# Antibody Fv substitutions at the surface of an expansin-like domain

The target is an expansin-like CBD domain-containing protein from Actinomycetes, and the sequence used may represent a single domain of it.

Target sequence: MRYTMNGIPGLNRLTVISNSRWPVKQVSIKGTNTGWLPMLRDVGMTFTTAALLEGQALSIKVVDTHDRTVTSNDVFPANWSFGQTATAPGF

Its binding site combines strand residues with the adjoining loops. The binder is an antibody Fv made of VH and VL chains, each numbered sequentially.

Starting design: VH: EVQLVQSGAEVKKPGASVKVSCKASGYTFLLFPIYWVRQAPGQGLEWIGEIQALSGEANFNEKFKSRATLTVDTSTSTAYLELSSLRSEDTAVYYCARLPPLQYWGQGTLVTVSS VL: DIQMTQSPSSLSASVGDRVTITCKASQNVYKILAWFQQKPGKAPKGLIYSADYLDSGVPSRFSGSGSGTDFTLTISSLQPEDFATYYCQQLWIVPRTFGQGTKVEIK

A model of the two together, with the target as the first chain:
Amino acid sequence: MRYTMNGIPGLNRLTVISNSRWPVKQVSIKGTNTGWLPMLRDVGMTFTTAALLEGQALSIKVVDTHDRTVTSNDVFPANWSFGQTATAPGF
Amino acid sequence: EVQLVQSGAEVKKPGASVKVSCKASGYTFLLFPIYWVRQAPGQGLEWIGEIQALSGEANFNEKFKSRATLTVDTSTSTAYLELSSLRSEDTAVYYCARLPPLQYWGQGTLVTVSS
Amino acid sequence: DIQMTQSPSSLSASVGDRVTITCKASQNVYKILAWFQQKPGKAPKGLIYSADYLDSGVPSRFSGSGSGTDFTLTISSLQPEDFATYYCQQLWIVPRTFGQGTKVEIK
């Protein structure tokens, strides 16, 4: 899995490059001070949330259209910045 | 353009309930939470709670948790605050807001609780 | 709960003055802090969020700084339209508490 976080504070735009054979169905994000937040698909493989995530390590959960799940725990460290790319094991 | 339009002023007796609406337009309603804030006459701002439009999950200031209900109707892009067991100290202007980025506030709803 | 304490509670200044308002959090809120302006009889207006990010359409004379527990709002050259009450709010944890406000008056 390859993730790129773009946007501005309070408008996070996550690009997800999945290795799944099947399309991505749902993406959720979790910060240190949040529960799992479902993200809204914007365009293609870009997903958005209006949560304030700065200063938090971020975990990402991806579900494909065959209900297979990959969870990338703390894939962004707490000191992440917009424009950063992170990688994790795939499906 | 982004607008948050609230329901009109209300006068209530102690022990009653009030329901304030906040109709959003001009943006993707599901993307942003709606915040509720009140301001008593001559006082500062007090955060009541927030609701995630996408999930319907709400978080509250503990002070209001037993008396406040937050809901959304995604088909009408409208958020609601209901406050029960009203007292005179609940007299305030109630605001809805979309925060952040690009902050937008409703015009406020005066709720007067009088005996 | 995180308490937010603003200083000063009120101030008088002249047009063109540099105005500084401080906000202190009782616990670390990182940079998850916003500043608002409110004029009498009107809804609050957002100025700054994430401690130092200027909201769209806000004049560049407004700036914010700080992280952790100590935050500052600065107006580099006070204008007649800047008479208002200013609030900070932490958005780090629930409840999302406000400071008590700082009233800025013209001298």

Initially, VH faces target L11, P38 and T48 to A50, VL faces target N33, E54 and Q56, and both chains reach the target's I8 to G10 loop and L52. All structures and binding changes described here are computational predictions, not measurements. Each round modifies the best design so far and is compared with it.

## The central strands and their borders

Round 1 combines VH L31F and VH P100S, and the variant is predicted to be far less able to bind the target. Beforehand, L31 in CDR-H1 rests against target L11, T48 and T49, and P100 in CDR-H3 against target L52. The variant cannot be placed reliably, so its contacts are unknown. Phenylalanine may crowd the strands, or serine may loosen CDR-H3.

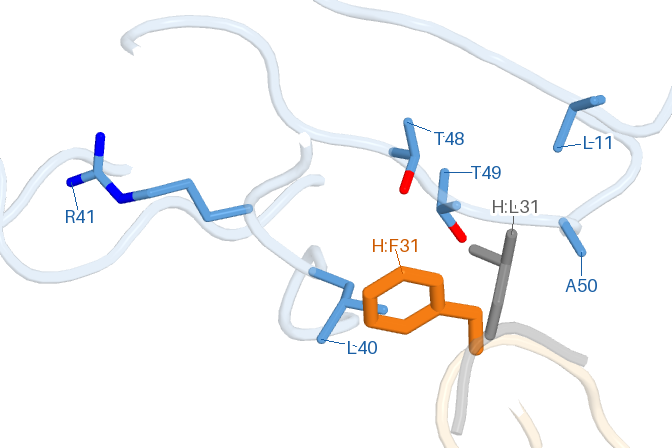
VH L31F, overlaid on the earlier pose near target L11, T48 and T49, with the old side chain gray, the new one orange and target residues blue. Dashes in these pictures mark polar contacts in a single prediction; the description keeps to bonds found in a majority of the models.

In round 2, the computed outcome of VH L30Y is a large loss of binding. This CDR-H1 leucine has no persistent contact with the target, yet replacing it leaves the binding mode uncertain. The contacts offer no explanation, although the leucine may help shape its loop.

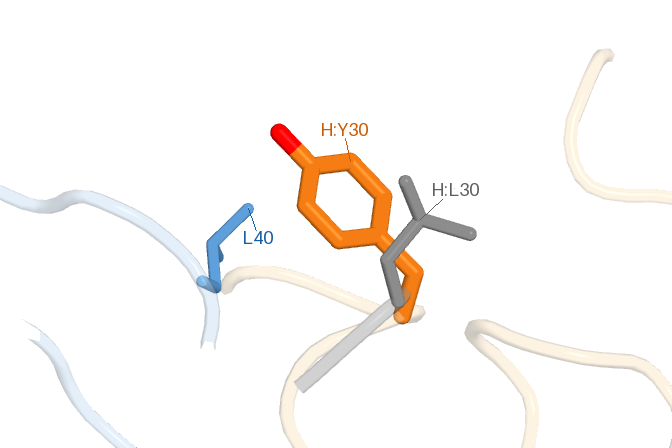
VH L30Y beside target L40.

Round 3 pairs VH F32L with VL W92L, giving a much worse predicted binder. F32 in CDR-H1 covers target L11 and A50, while W92 in CDR-L3 lies against target N33 and Q56. No dependable complex emerges. Leucine remains hydrophobic but lacks the broad face of either ring, so coverage could suffer at either position.

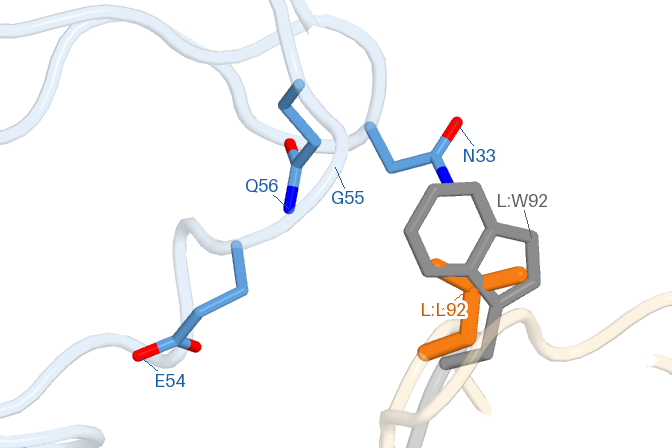
VL W92L, overlaid on the earlier pose near target N33, G55 and Q56.

In terms of modeled binding, round 4, with VH L30F and VH F32Y, is a long step backward. The variant has no well-defined orientation on the target. Tyrosine keeps the ring at position 32 but brings a hydroxyl toward nonpolar target L11 and A50, where it may lack a partner. Since a substitution at VH 30 is damaging alone in round 2, the tyrosine need not be responsible.

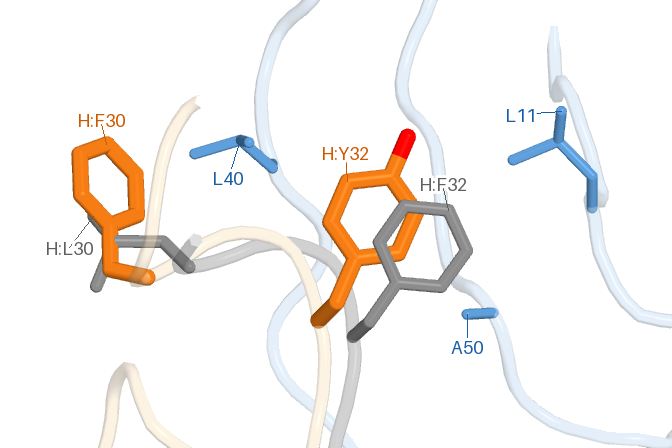
VH F32Y and VH L30F, overlaid on the earlier pose near target L11, L40 and A50.

After VH P100Y and VL Y49R in round 5, the predicted interface is far less stable. P100 originally meets target L52, and the framework residue Y49 leans on target P9. The new arrangement is unresolved. A large ring may not fit the proline's space, and arginine puts a charge beside a nonpolar loop residue.

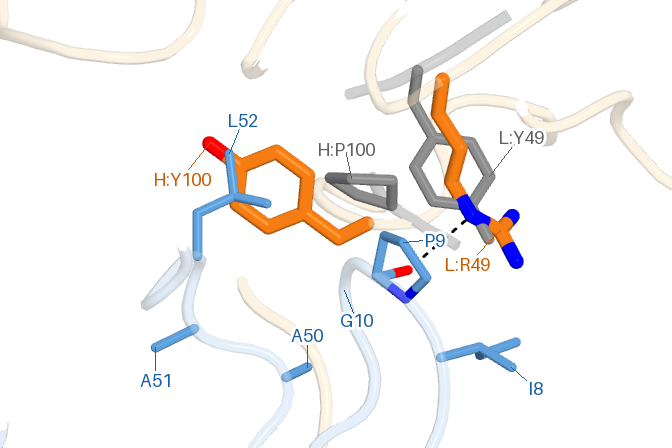
VH P100Y and VL Y49R near target I8, P9, A50 and L52.

The round 6 variant, VH P33L with VL Y53S, is expected to be much less able to bind. P33 in CDR-H1 only grazes target A50, whereas Y53 in CDR-L2 covers target I8 and P9. The variant's placement is unreliable. Aromatic rings stack well against proline, which serine cannot do, though the loss of the rigid VH P33 could matter as much.

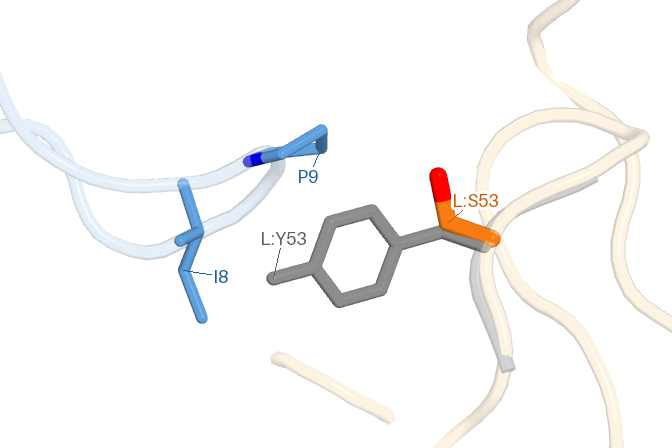
VL Y53S, overlaid on the earlier pose near target I8 and P9.

## The I8 to L11 segment and nearby surfaces

For VH P101L and VL S50D in round 7, the predicted result is a steep loss of binding. P101 in CDR-H3 nestles against target I8, G10 and L11, and S50 in CDR-L2 touches target P9. No trustworthy complex is obtained. A compact proline plausibly suits the close approach to a glycine, while aspartate could be repelled by nearby target E54.

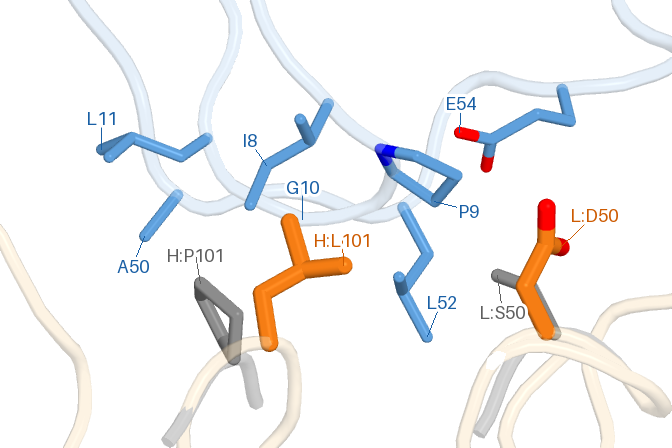
VH P101L and VL S50D, overlaid on the earlier pose near target I8 to L11 and E54.

Round 8 introduces VH P33A and VL Y49D, and this variant is computed to bind far worse than the best design so far. Its position on the target is again uncertain. Aspartate replaces the ring beside target P9 with a charge that is costly to bury, and alanine removes a backbone constraint near target A50. Their effects cannot be separated.

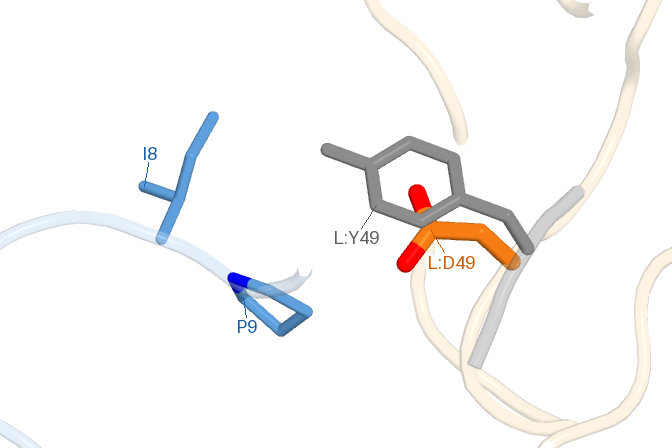
VL Y49D, overlaid on the earlier pose near target I8 and P9.

In round 9, VH L30A with VL Y53D is a major setback for predicted binding. The model settles on no clear complex. Aspartate is a poor chemical substitute for the ring covering target I8 and P9. Shrinking VH L30 may also contribute, despite its lack of a lasting target contact.

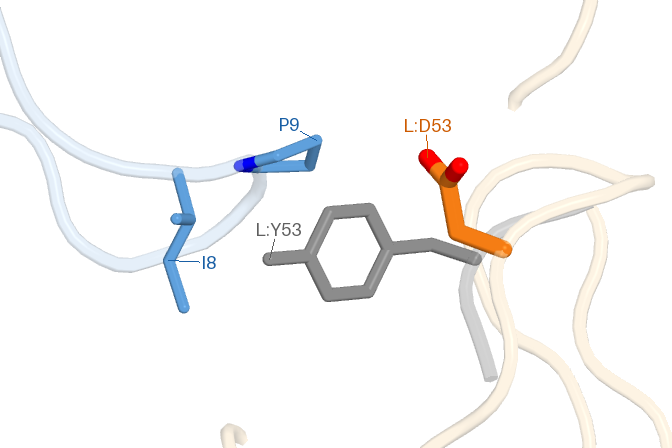
VL Y53D, overlaid on the earlier pose near target I8 and P9.

With VH P100E alone in round 10, the modeled interface is much less stable. The proline's contact with target L52 gives way to an undetermined binding mode. Serine, tyrosine and glutamate have now all appeared here in much poorer variants, suggesting a need for a small, rigid, nonpolar residue. Only glutamate is tested in isolation.

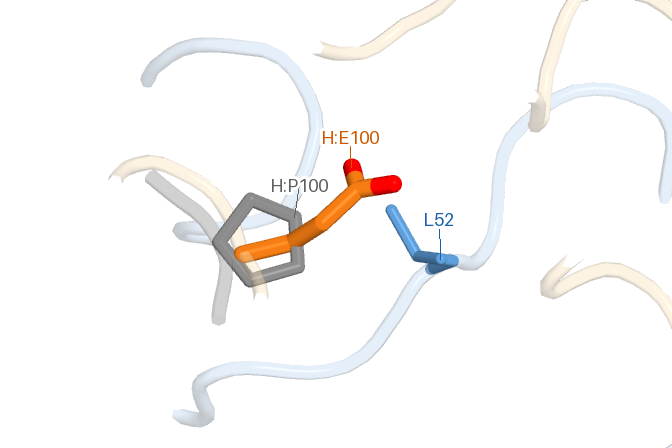
VH P100E beside target L52.

Round 11 makes the single substitution VH L31V, which is predicted to leave the Fv far less able to bind. Even this conservative change yields no reliable placement. Shorter and branched closer to the backbone, valine may fail to reach across target L11, T48 and T49. Together with round 1, this suggests that leucine's shape matters beyond its hydrophobicity.

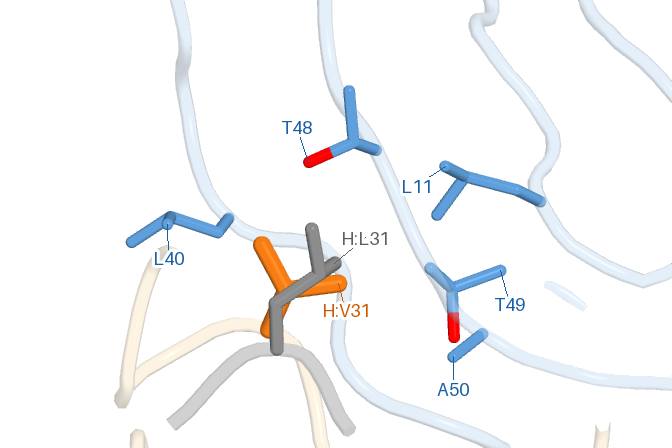
VH L31V near target L11, T48 and T49.

The expected outcome of VH L54Y and VL Y53K in round 12 is a large drop in binding. L54 in CDR-H2 originally sits against target P38, and the variant's contacts cannot be established. Tyrosine may be too bulky there, while lysine offers target I8 and P9 no flat face. All replacements of VL Y53 fare badly, though always alongside another substitution.

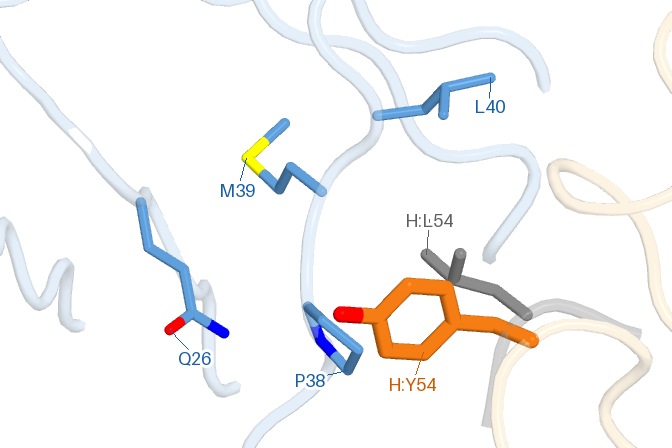
VH L54Y, overlaid on the earlier pose near target P38, M39 and L40.

## The A50 to Q56 stretch

Round 13 tests VL I32T, which gives a better predicted binder than the best design so far. In CDR-L1, isoleucine touches both target L52 and E54, whereas threonine keeps only the L52 contact. Threonine retains a methyl group for the leucine and is probably a more suitable neighbor for the charged glutamate, although no hydrogen bond between them is seen. I32T is carried forward.

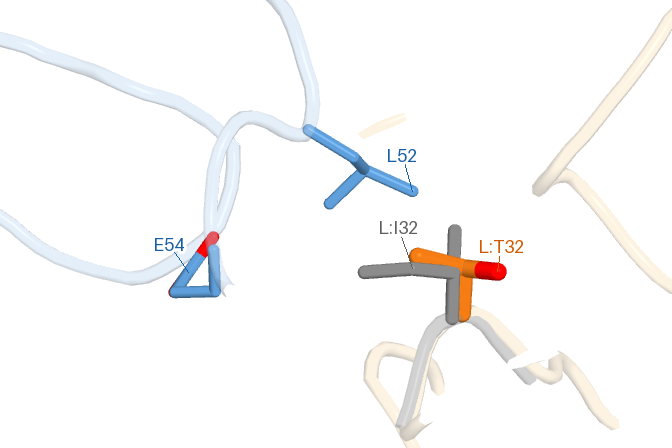
VL I32T near target L52 and E54.

In terms of computed binding, VL Y49M with VL V94I in round 14 is an improvement. In the best design so far, Y49 lies against target P9 and hydrogen-bonds to its backbone. Methionine gives up both interactions and meets target L52 instead. VH L31 also gains target L40, and VH P100 gains target A50 and A51.

A flexible, uncharged side chain may let the Fv settle more closely on the strands, which would be consistent with the poor results for arginine and aspartate. Position 94 in CDR-L3 has no lasting target contact before or after, but an indirect contribution cannot be excluded. Both substitutions are kept.

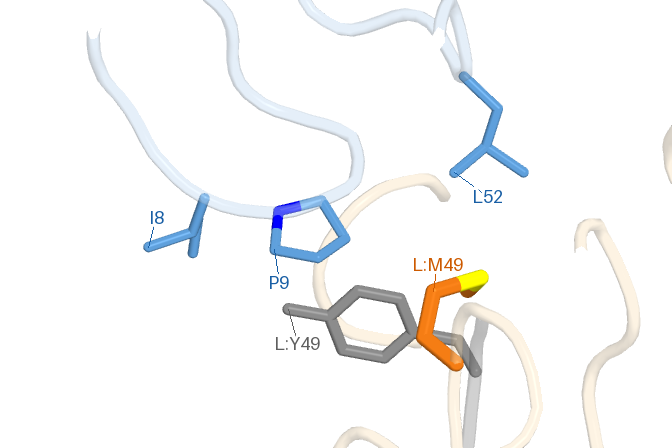
VL Y49M near target I8, P9 and L52.

After VH P33K in round 15, the predicted interface is far less stable. The proline's light touch on target A50 disappears, and lysine finds no consistent partner, although VH L31 picks up target L11. These small shifts hardly explain so large a loss. With leucine and alanine also appearing in poor variants, the proline may serve mainly to shape CDR-H1. The substitution is discarded.

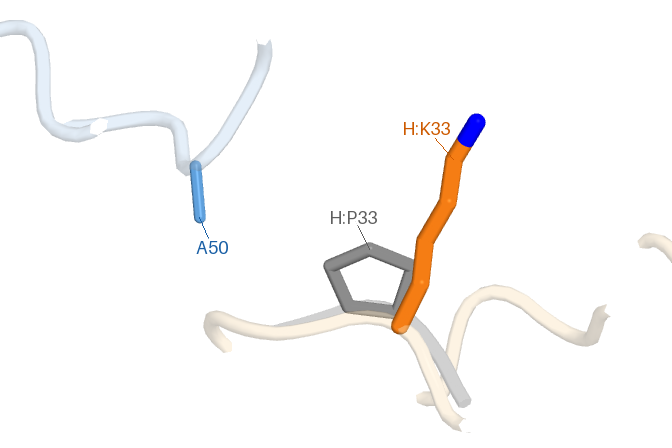
VH P33K beside target A50.

The round 16 variant, VL V29I with VL Y30N, is expected to be better able to bind. Within CDR-L1, position 29 makes no regular target contact in either form. Y30 lies against target E54 and G55, which asparagine only brushes. Elsewhere, VL I93 gains contact with target N33, and VL S50 loses a hydrogen bond to target E54. Less bulk at this polar edge may let CDR-L3 sit closer, but neither substitution can be credited alone. Both are carried forward.

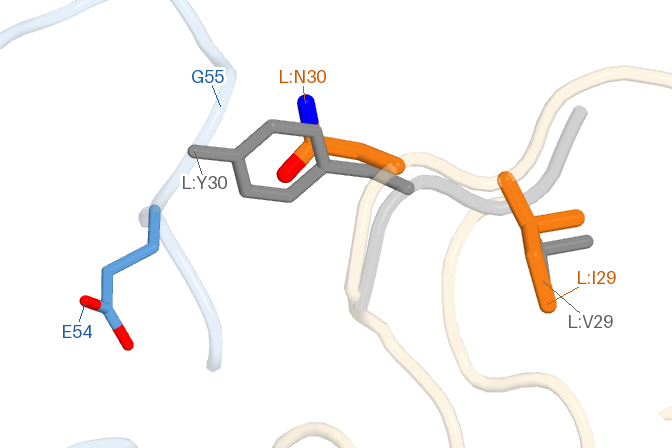
VL Y30N and VL V29I near target E54 and G55.

In round 17, the modeled outcome of VH P101W and VL W92L is a severe loss of binding. Tryptophan at VH 101 keeps target I8 but loses G10 and L11. Leucine at VL 92 preserves the backbone hydrogen bond to target N33 and the contact with G55, but no longer covers N33 or Q56.

The surroundings shift too. VH L31, VH P100 and VL T32 lose target L40, A51 and L52, respectively, while VH P33, VL T32 and VL M49 gain target A50, E54 and P9. The pattern suggests an Fv displaced from the hydrophobic center, and the pair is not retained.

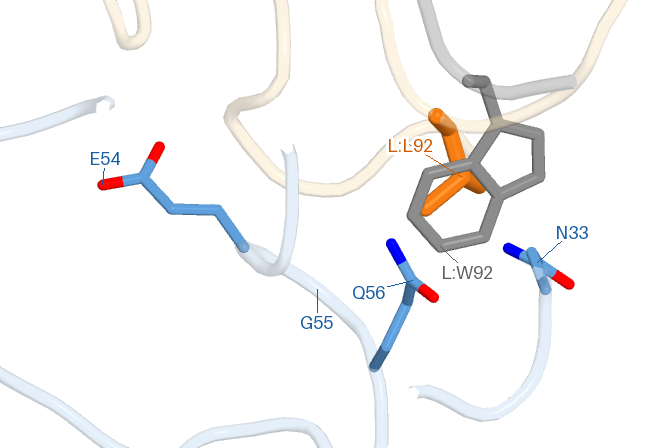
VL W92L near target N33, G55 and Q56.

Round 18 combines VL S50F and VL W92H, producing a much worse predicted binder. Phenylalanine extends the serine's contact with target P9 to L52 and E54. Histidine hydrogen-bonds to target N33 but loses the tryptophan's coverage of N33, G55 and Q56. The added contacts may not offset that loss, or may themselves represent crowding. Neither substitution is kept.

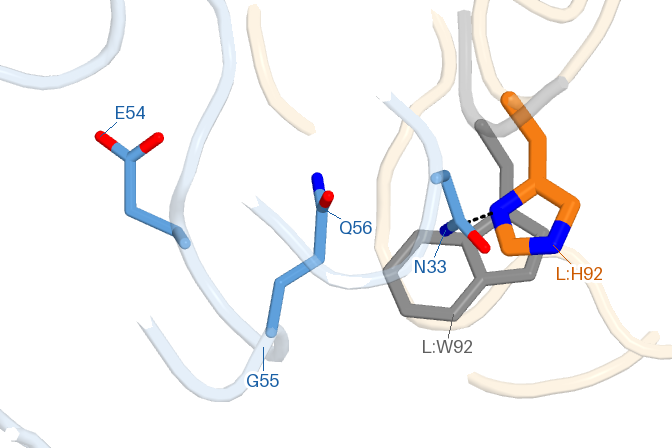
VL W92H near target N33, G55 and Q56.

## What the target asks of a binder

The best design overall comes from round 16 and carries VL V29I, Y30N, I32T, Y49M and V94I, with VH unchanged. Its interface is modeled with confidence, and it is predicted to bind far better than the starting design.

Final design: VH: EVQLVQSGAEVKKPGASVKVSCKASGYTFLLFPIYWVRQAPGQGLEWIGEIQALSGEANFNEKFKSRATLTVDTSTSTAYLELSSLRSEDTAVYYCARLPPLQYWGQGTLVTVSS VL: DIQMTQSPSSLSASVGDRVTITCKASQNINKTLAWFQQKPGKAPKGLIMSADYLDSGVPSRFSGSGSGTDFTLTISSLQPEDFATYYCQQLWIIPRTFGQGTKVEIK

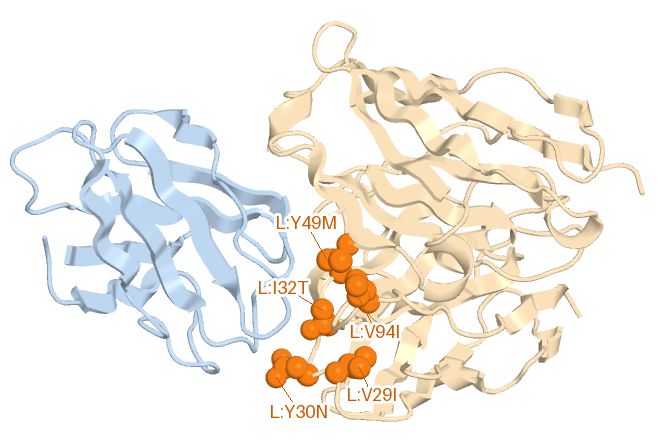
The final complex, with the target pale blue, the binder pale orange and side chains that differ from the start as orange spheres.

The predictions favor closely fitted nonpolar residues over the target's strands and the adjoining loops. VH L31 meets target L40, T48 and T49, VH F32 covers target L11 and A50, and VH L54 rests on target P38 and L40. Compact prolines at VH 100 and 101 fit against target A50 to L52 and I8, G10 and L11. Target L52 is further surrounded by VL T32, M49 and L91.

At the borders, the favored designs keep broad aromatic rings, with VL Y53 over target I8 and P9 and VL W92 over target N33, G55 and Q56. Near target E54, they carry modest, uncharged polar residues at VL 30, 32 and 50. The support for many of these preferences comes from paired substitutions and is therefore tentative.

The predictions argue against adding charge beside the hydrophobic patch, resizing the well-fitted VH side chains, shrinking the bordering rings, or replacing VH L30 and P33 merely because they make little contact with the target.